Interviewer: The target is the putative bacterial DNA-binding protein YwzG.

Target sequence: MDIDREFLKGSVSLLLLNLLSRGAMYGYEIFQEASRRSAQAFEFKEGTLYPALHQLEKKGLIQSEWRTGENGRERKYYALTPKGRKSARDYEKQWQHLTGAVNAVLGSE

Starting minibinder: SSFEKIEKKFSKYFAEDFKDFDEKAKELAERILERLLELLRENKDEISEEEAEDIIREKLDESDVSGEDKFDVLEAIEDILEKLEKQ

Designer: All structures and binding outcomes here are computed predictions, not measurements.

Interviewer: Would a variant with F71Y, L74F and A76I, all in the binder's helix 4, bind less well than the starting design?

Designer: No, it is predicted to bind better, and becomes the parent sequence. Tyr71 keeps the old ring's packing against target Tyr28, Phe31 and Tyr50, and adds a hydrogen bond to the backbone of Phe44. Leu74 met only target Tyr50, whereas Phe74 also covers Glu46 and Gly47. Ile76 just grazes target Trp66. This step alone cannot divide the credit.

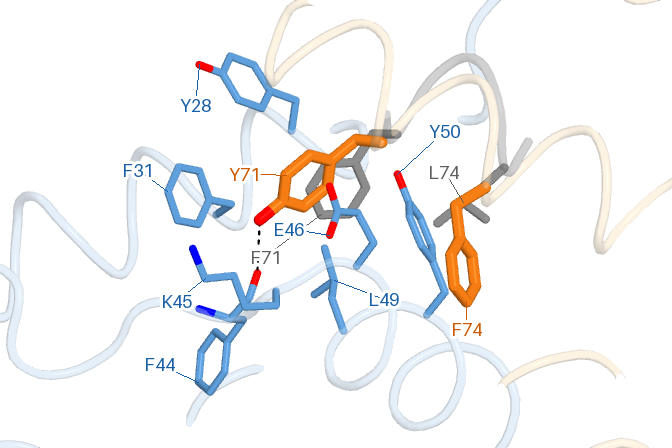
F71Y and L74F near target Tyr28, Phe31, Phe44 and Tyr50, with old side chains gray, new ones orange and target residues blue. The close-ups each come from a single predicted structure, whose polar contacts are dashed; only those that persist from model to model count as bonds in the text.

Interviewer: With E82D, does the binder become less sticky?

Designer: No, it is predicted to be about equally sticky. Neither acid makes steady contact from this part of helix 4, so shortening it probably matters little. The parent sequence stays.

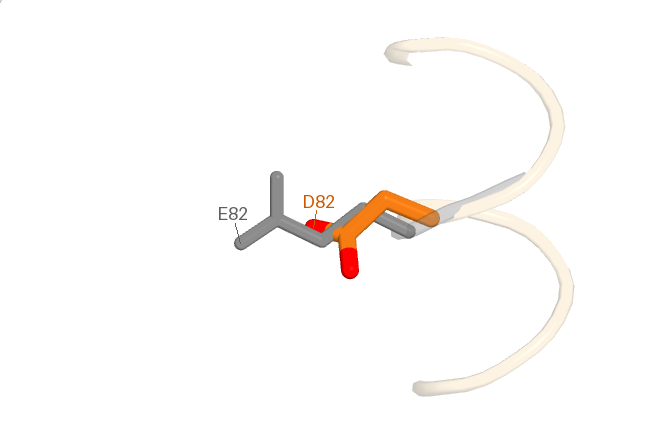
E82D, with no target residue close enough to draw.

Interviewer: What happens to affinity when F74L is introduced?

Designer: Predicted affinity falls, and the binder has no reliable pose. This reversal isolates Phe74, which we keep. Its broad ring probably covers target Glu46, Gly47 and Tyr50 better than leucine can.

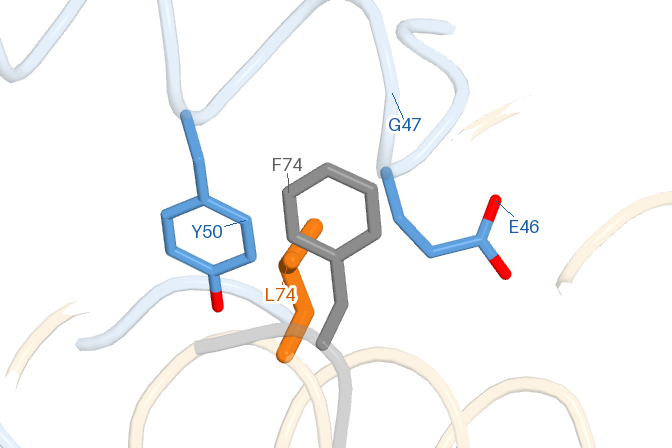
F74L beside target Glu46, Gly47 and Tyr50.

Interviewer: How does Y71M affect recognition of the target?

Designer: Predicted recognition suffers, and the placement becomes uncertain. Methionine has neither a ring to set against target Tyr28 and Phe31 nor a hydroxyl for the Phe44 backbone, and either loss could matter. Tyr71 stays.

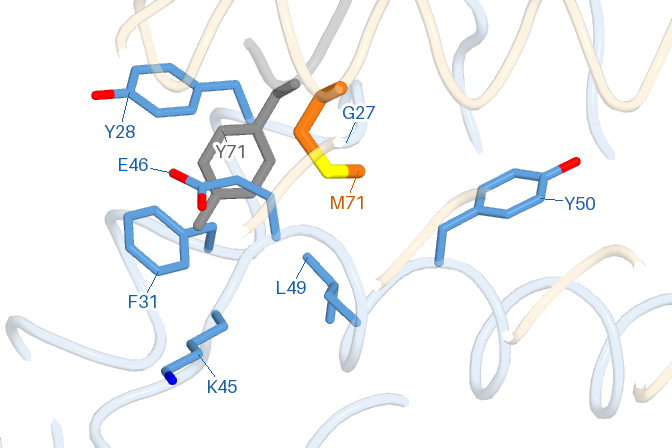
Y71M among target Tyr28, Phe31, Glu46 and Leu49.

Interviewer: Would the D45N variant bind less well than the parent sequence?

Designer: No, it is predicted to bind better, so we keep it. The replacement removes a negative charge from a binder loop, but neither residue steadily touches the target, so contacts don't explain the gain.

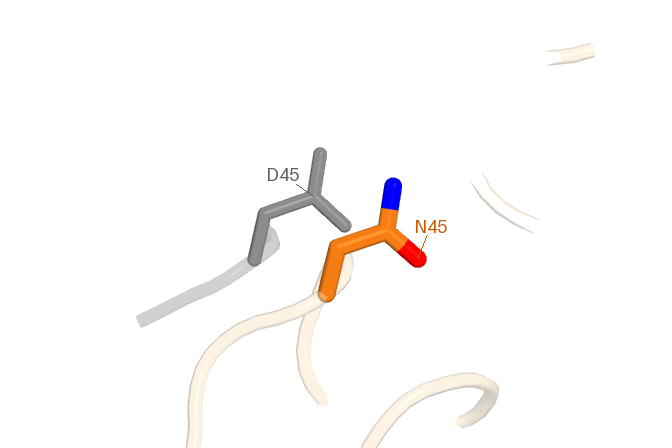
D45N, with no target residue within drawing range.

Interviewer: Do D69Y, D72P and F74P make the binder less sticky?

Designer: Yes, far less sticky by prediction, with no dependable pose, so they are dropped. They remove binder Asp69's salt bridge to target Arg73, Asp72's bridges to Arg73 and Arg75, and the Phe74 ring. Proline also lacks the backbone NH a helix needs, so helix 4 may be disrupted.

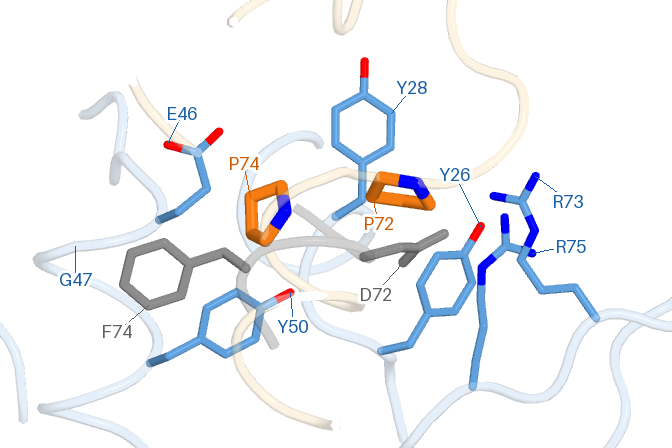
F74P and D72P laid onto the earlier pose, near target Glu46, Tyr50, Arg73 and Arg75.

Interviewer: What do G67I and E75F do to affinity?

Designer: Predicted affinity rises, and both join the parent sequence. On helix 4, Gly67 hardly reached target Tyr28, while Ile67 rests against it and Phe31. Phe75 gives up the glutamate's hydrogen bond to target Tyr78 but packs against Gly27, Tyr50, Leu53 and Tyr78. That largely nonpolar patch plausibly suits a ring better than a charge, though either replacement could be responsible.

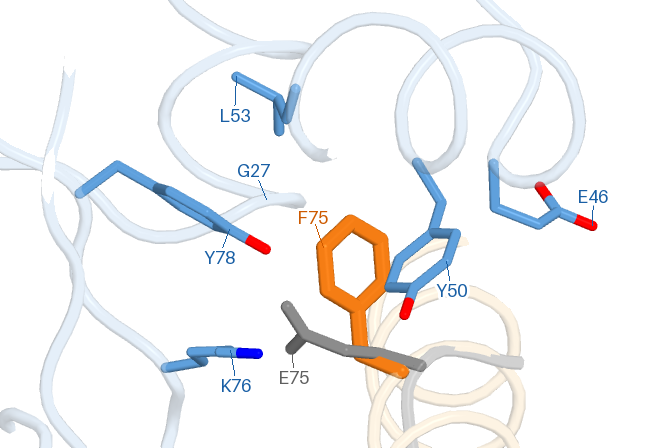
E75F among target Gly27, Tyr50, Leu53 and Tyr78.

Interviewer: Help me understand the effect of E53I, D69Q and F75L on recognition.

Designer: Predicted recognition suffers badly, and no pose is trustworthy. Binder Glu53, on helix 3, only brushed target Pro51. Losing Asp69's charge pairing with target Arg73, or the ring at binder position 75, seems a likelier cause. None is kept.

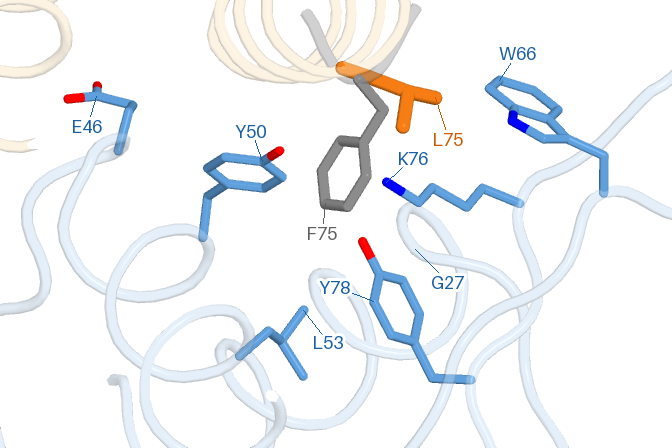
F75L near target Gly27, Tyr50, Leu53 and Tyr78.

Interviewer: Would a variant with D17M and E78M bind less well?

Designer: No, it is predicted to bind better, and both carry forward. Asp17 on helix 1 had no steady partner, but Met17 reaches target Trp66 and Glu74. Met78 lies against target Tyr50, as the glutamate did. Flexible nonpolar side chains may suit these aromatic surfaces better than acids.

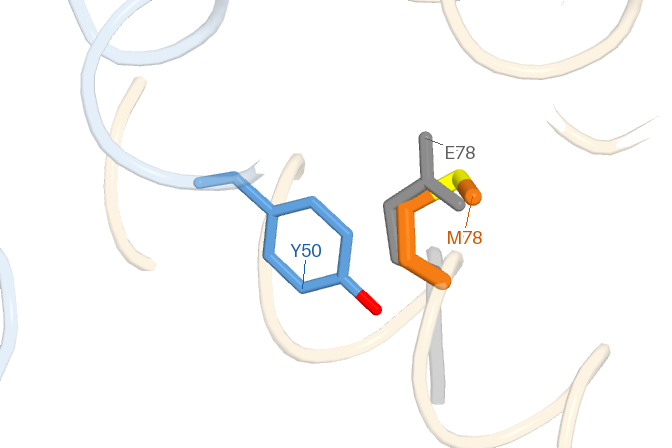
E78M against target Tyr50.

Interviewer: With E68Y, D72L and F75I, is the binder less sticky?

Designer: Yes, predicted stickiness drops sharply and the pose is unresolved, so the parent sequence stands. Binder Glu68 and Asp72 both paired with target Arg75, and Asp72 also with Arg73. Neutral residues cannot form those salt bridges, and isoleucine may fill Phe75's site poorly. The causes cannot be separated.

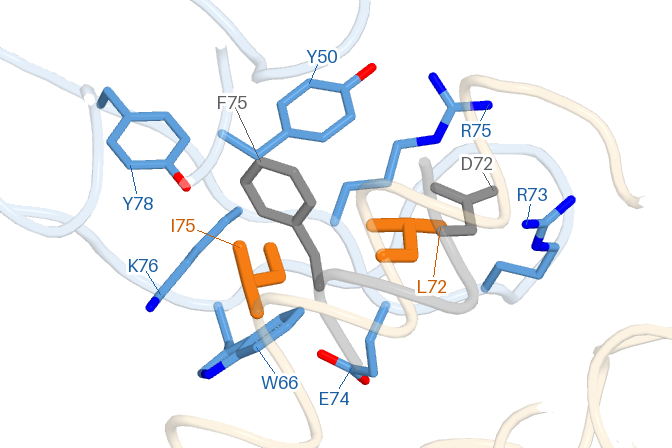
F75I and D72L near target Tyr50, Arg73, Arg75 and Tyr78.

Interviewer: What happens to affinity with D20F, E49M and R57Q?

Designer: Predicted affinity rises, and all are adopted. In a binder loop, Phe20 settles against target Gly72, which the aspartate only skimmed. On helix 3, Met49 trades a hydrogen bond to target His54 and a salt bridge to Lys58 for packing on His54. Gln57 keeps arginine's hydrogen bond to the target's Gly47 backbone, adds one to Glu46 and packs against Lys45. A neutral amide may sit more comfortably between those opposite charges, though its contribution isn't isolated.

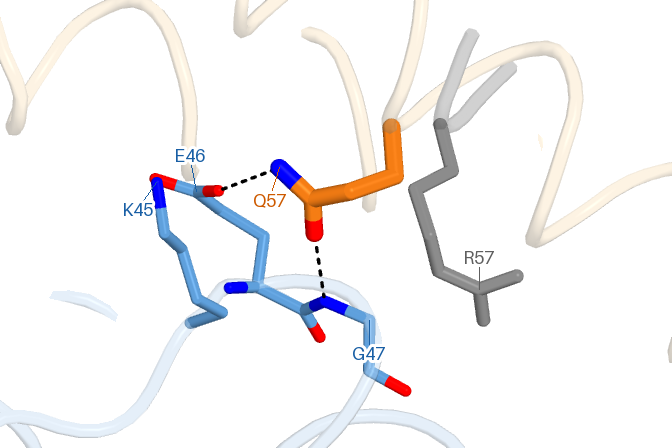
R57Q beside target Lys45, Glu46 and Gly47.

Interviewer: How do E68I, Y71N and E82I affect recognition?

Designer: Predicted recognition suffers greatly, so they are discarded. Small Asn71 still touches target Tyr28 and Glu46, but loses Gly27, Phe31, Leu49 and the Phe44 hydrogen bond. Ile68 keeps contact with target Tyr28 without the Arg75 salt bridge, and Ile82 remains peripheral. Given the Y71M result, I suspect the missing tyrosine most.

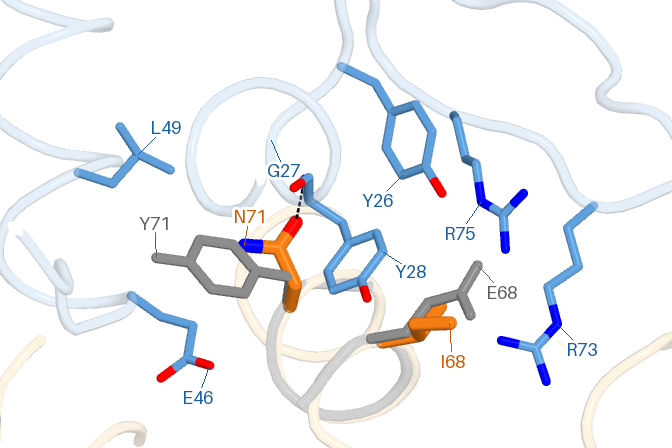
Y71N and E68I near target Tyr28, Glu46, Leu49 and Arg75.

Interviewer: Would a variant with E68R, D79E and E82S bind less well?

Designer: No, about as well by prediction, and the parent sequence stays. Arg68 still packs on target Tyr28, but faces Arg75 with a like charge. Glu79 adds a hydrogen bond to target Trp66 and a salt bridge to Lys76, while Ser82 makes no steady contact. Gains may offset losses, or Glu68's salt bridge may be dispensable.

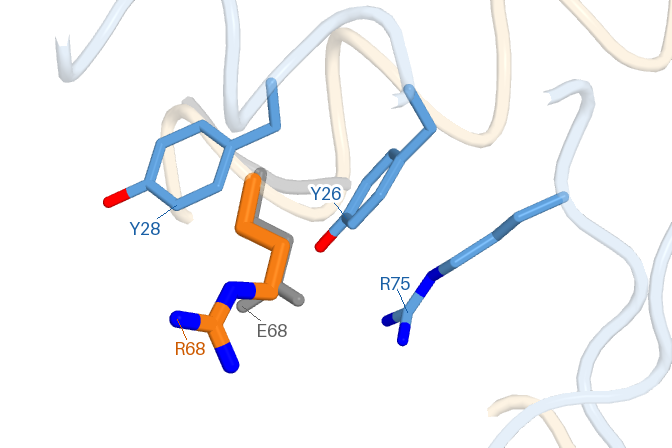
E68R near target Tyr26, Tyr28 and Arg75.

Interviewer: Do E16R and I67E make the binder less sticky?

Designer: No, predicted stickiness is about equal, and neither is adopted. Binder position 16 has no steady contact either way. Glu67 preserves the packing on target Tyr28 and Phe31 despite approaching the like-charged Glu46, so isoleucine seems not to be essential there.

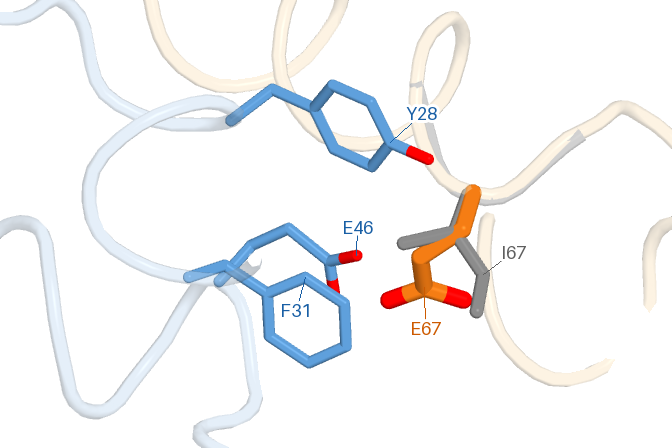
I67E beside target Tyr28, Phe31 and Glu46.

Interviewer: What happens to affinity with I67L, F75Y and E82T?

Designer: Predicted affinity falls, so we keep none. Leu67 retains its target neighbours and adds Glu46, Tyr75 touches the same residues as Phe75, and Thr82 stays marginal. Binder Tyr71 loses contact with target Leu49. The added hydroxyl at 75 might be awkward in a nonpolar site, but the contacts offer no clear explanation.

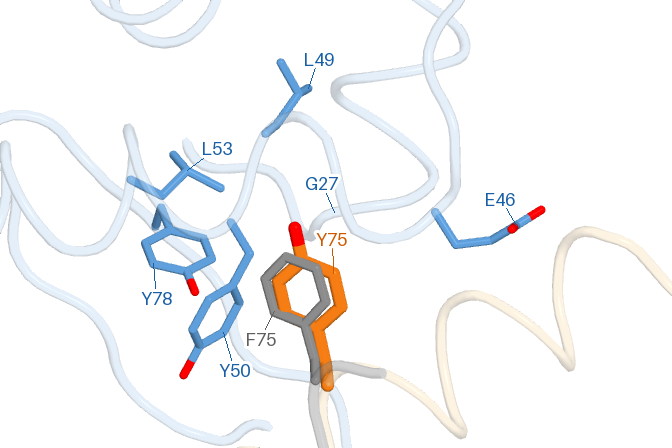
F75Y among target Gly27, Leu49, Tyr50, Leu53 and Tyr78.

Interviewer: What is the effect of M49Q on recognition?

Designer: Predicted recognition looks essentially the same. Gln49 packs against target His54 as methionine does and adds a hydrogen bond, which may only repay the cost of shedding water. Met49 stays.

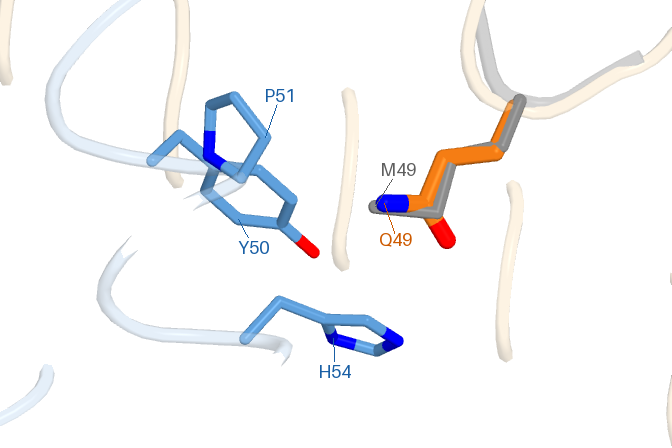
M49Q near target Tyr50, Pro51 and His54.

Interviewer: Would a variant with E68G, F75T and I76L bind less well?

Designer: Yes, it is predicted to bind less well, and is set aside. Gly68 loses the salt bridge to target Arg75 and scarcely meets Tyr28. Thr75 touches target Trp66 and Lys76 instead of Gly27, Tyr50, Leu53 and Tyr78. Leu76 keeps isoleucine's contact with Trp66, so the vacated ring site and a helix-loosening glycine are likelier causes.

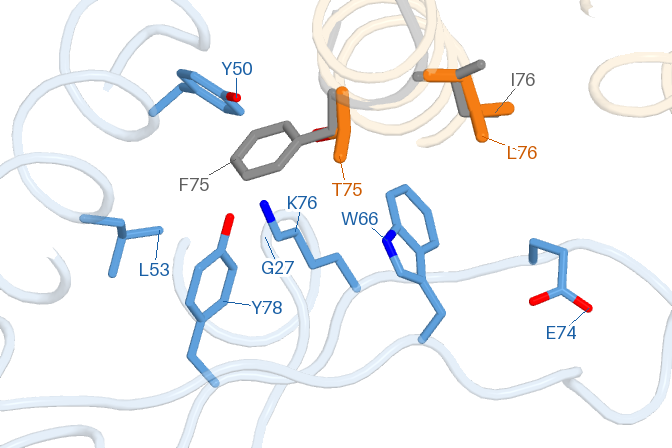
F75T and I76L near target Tyr50, Leu53, Trp66 and Tyr78.

Interviewer: Which design is best overall?

Designer: The parent sequence formed by adding D20F, E49M and R57Q. It also carries D17M, D45N, G67I, F71Y, L74F, E75F, A76I and E78M. It is predicted to bind far better than the start, with a confidently modelled interface.

Final sequence: SSFEKIEKKFSKYFAEMFKFFDEKAKELAERILERLLELLRENKNEISMEEAEDIIQEKLDESDVSIEDKYDVFFIIMDILEKLEKQ

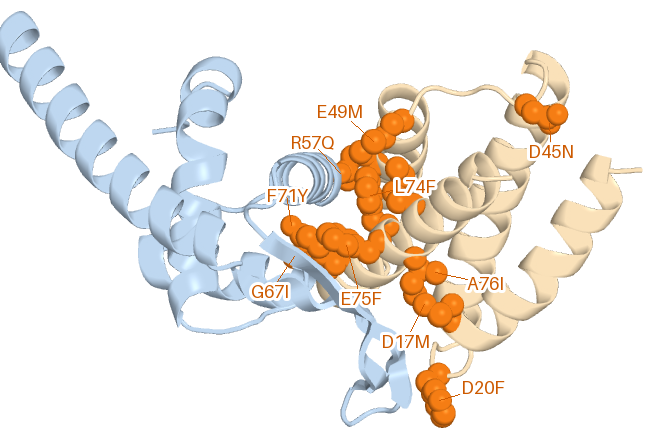
The final complex, with the target pale blue, the binder pale orange and side chains changed from the start as orange spheres.

Interviewer: What does this target want from a binder?

Designer: The predictions favor an aromatic core on helix 4. Binder Tyr71 sits among target Tyr28, Phe31 and Leu49 and hydrogen-bonds to the Phe44 backbone, while Phe74 covers Glu46, Gly47 and Tyr50. Single replacements support both. Binder Phe75, against target Leu53 and Tyr78, also looks important, though it was only changed alongside other positions.

On similarly grouped evidence, they favor binder acids at 69 and 72 facing target Arg73 and Arg75, nonpolar side chains at 17, 20, 76 and 78, and glutamine at 57. Asn45 is favored for no evident reason, while binder positions 49, 67, 68 and 82 look more tolerant. The predictions argue against giving up the core rings, adding a hydroxyl at 75, removing the acids at 69 and 72, or putting proline into helix 4.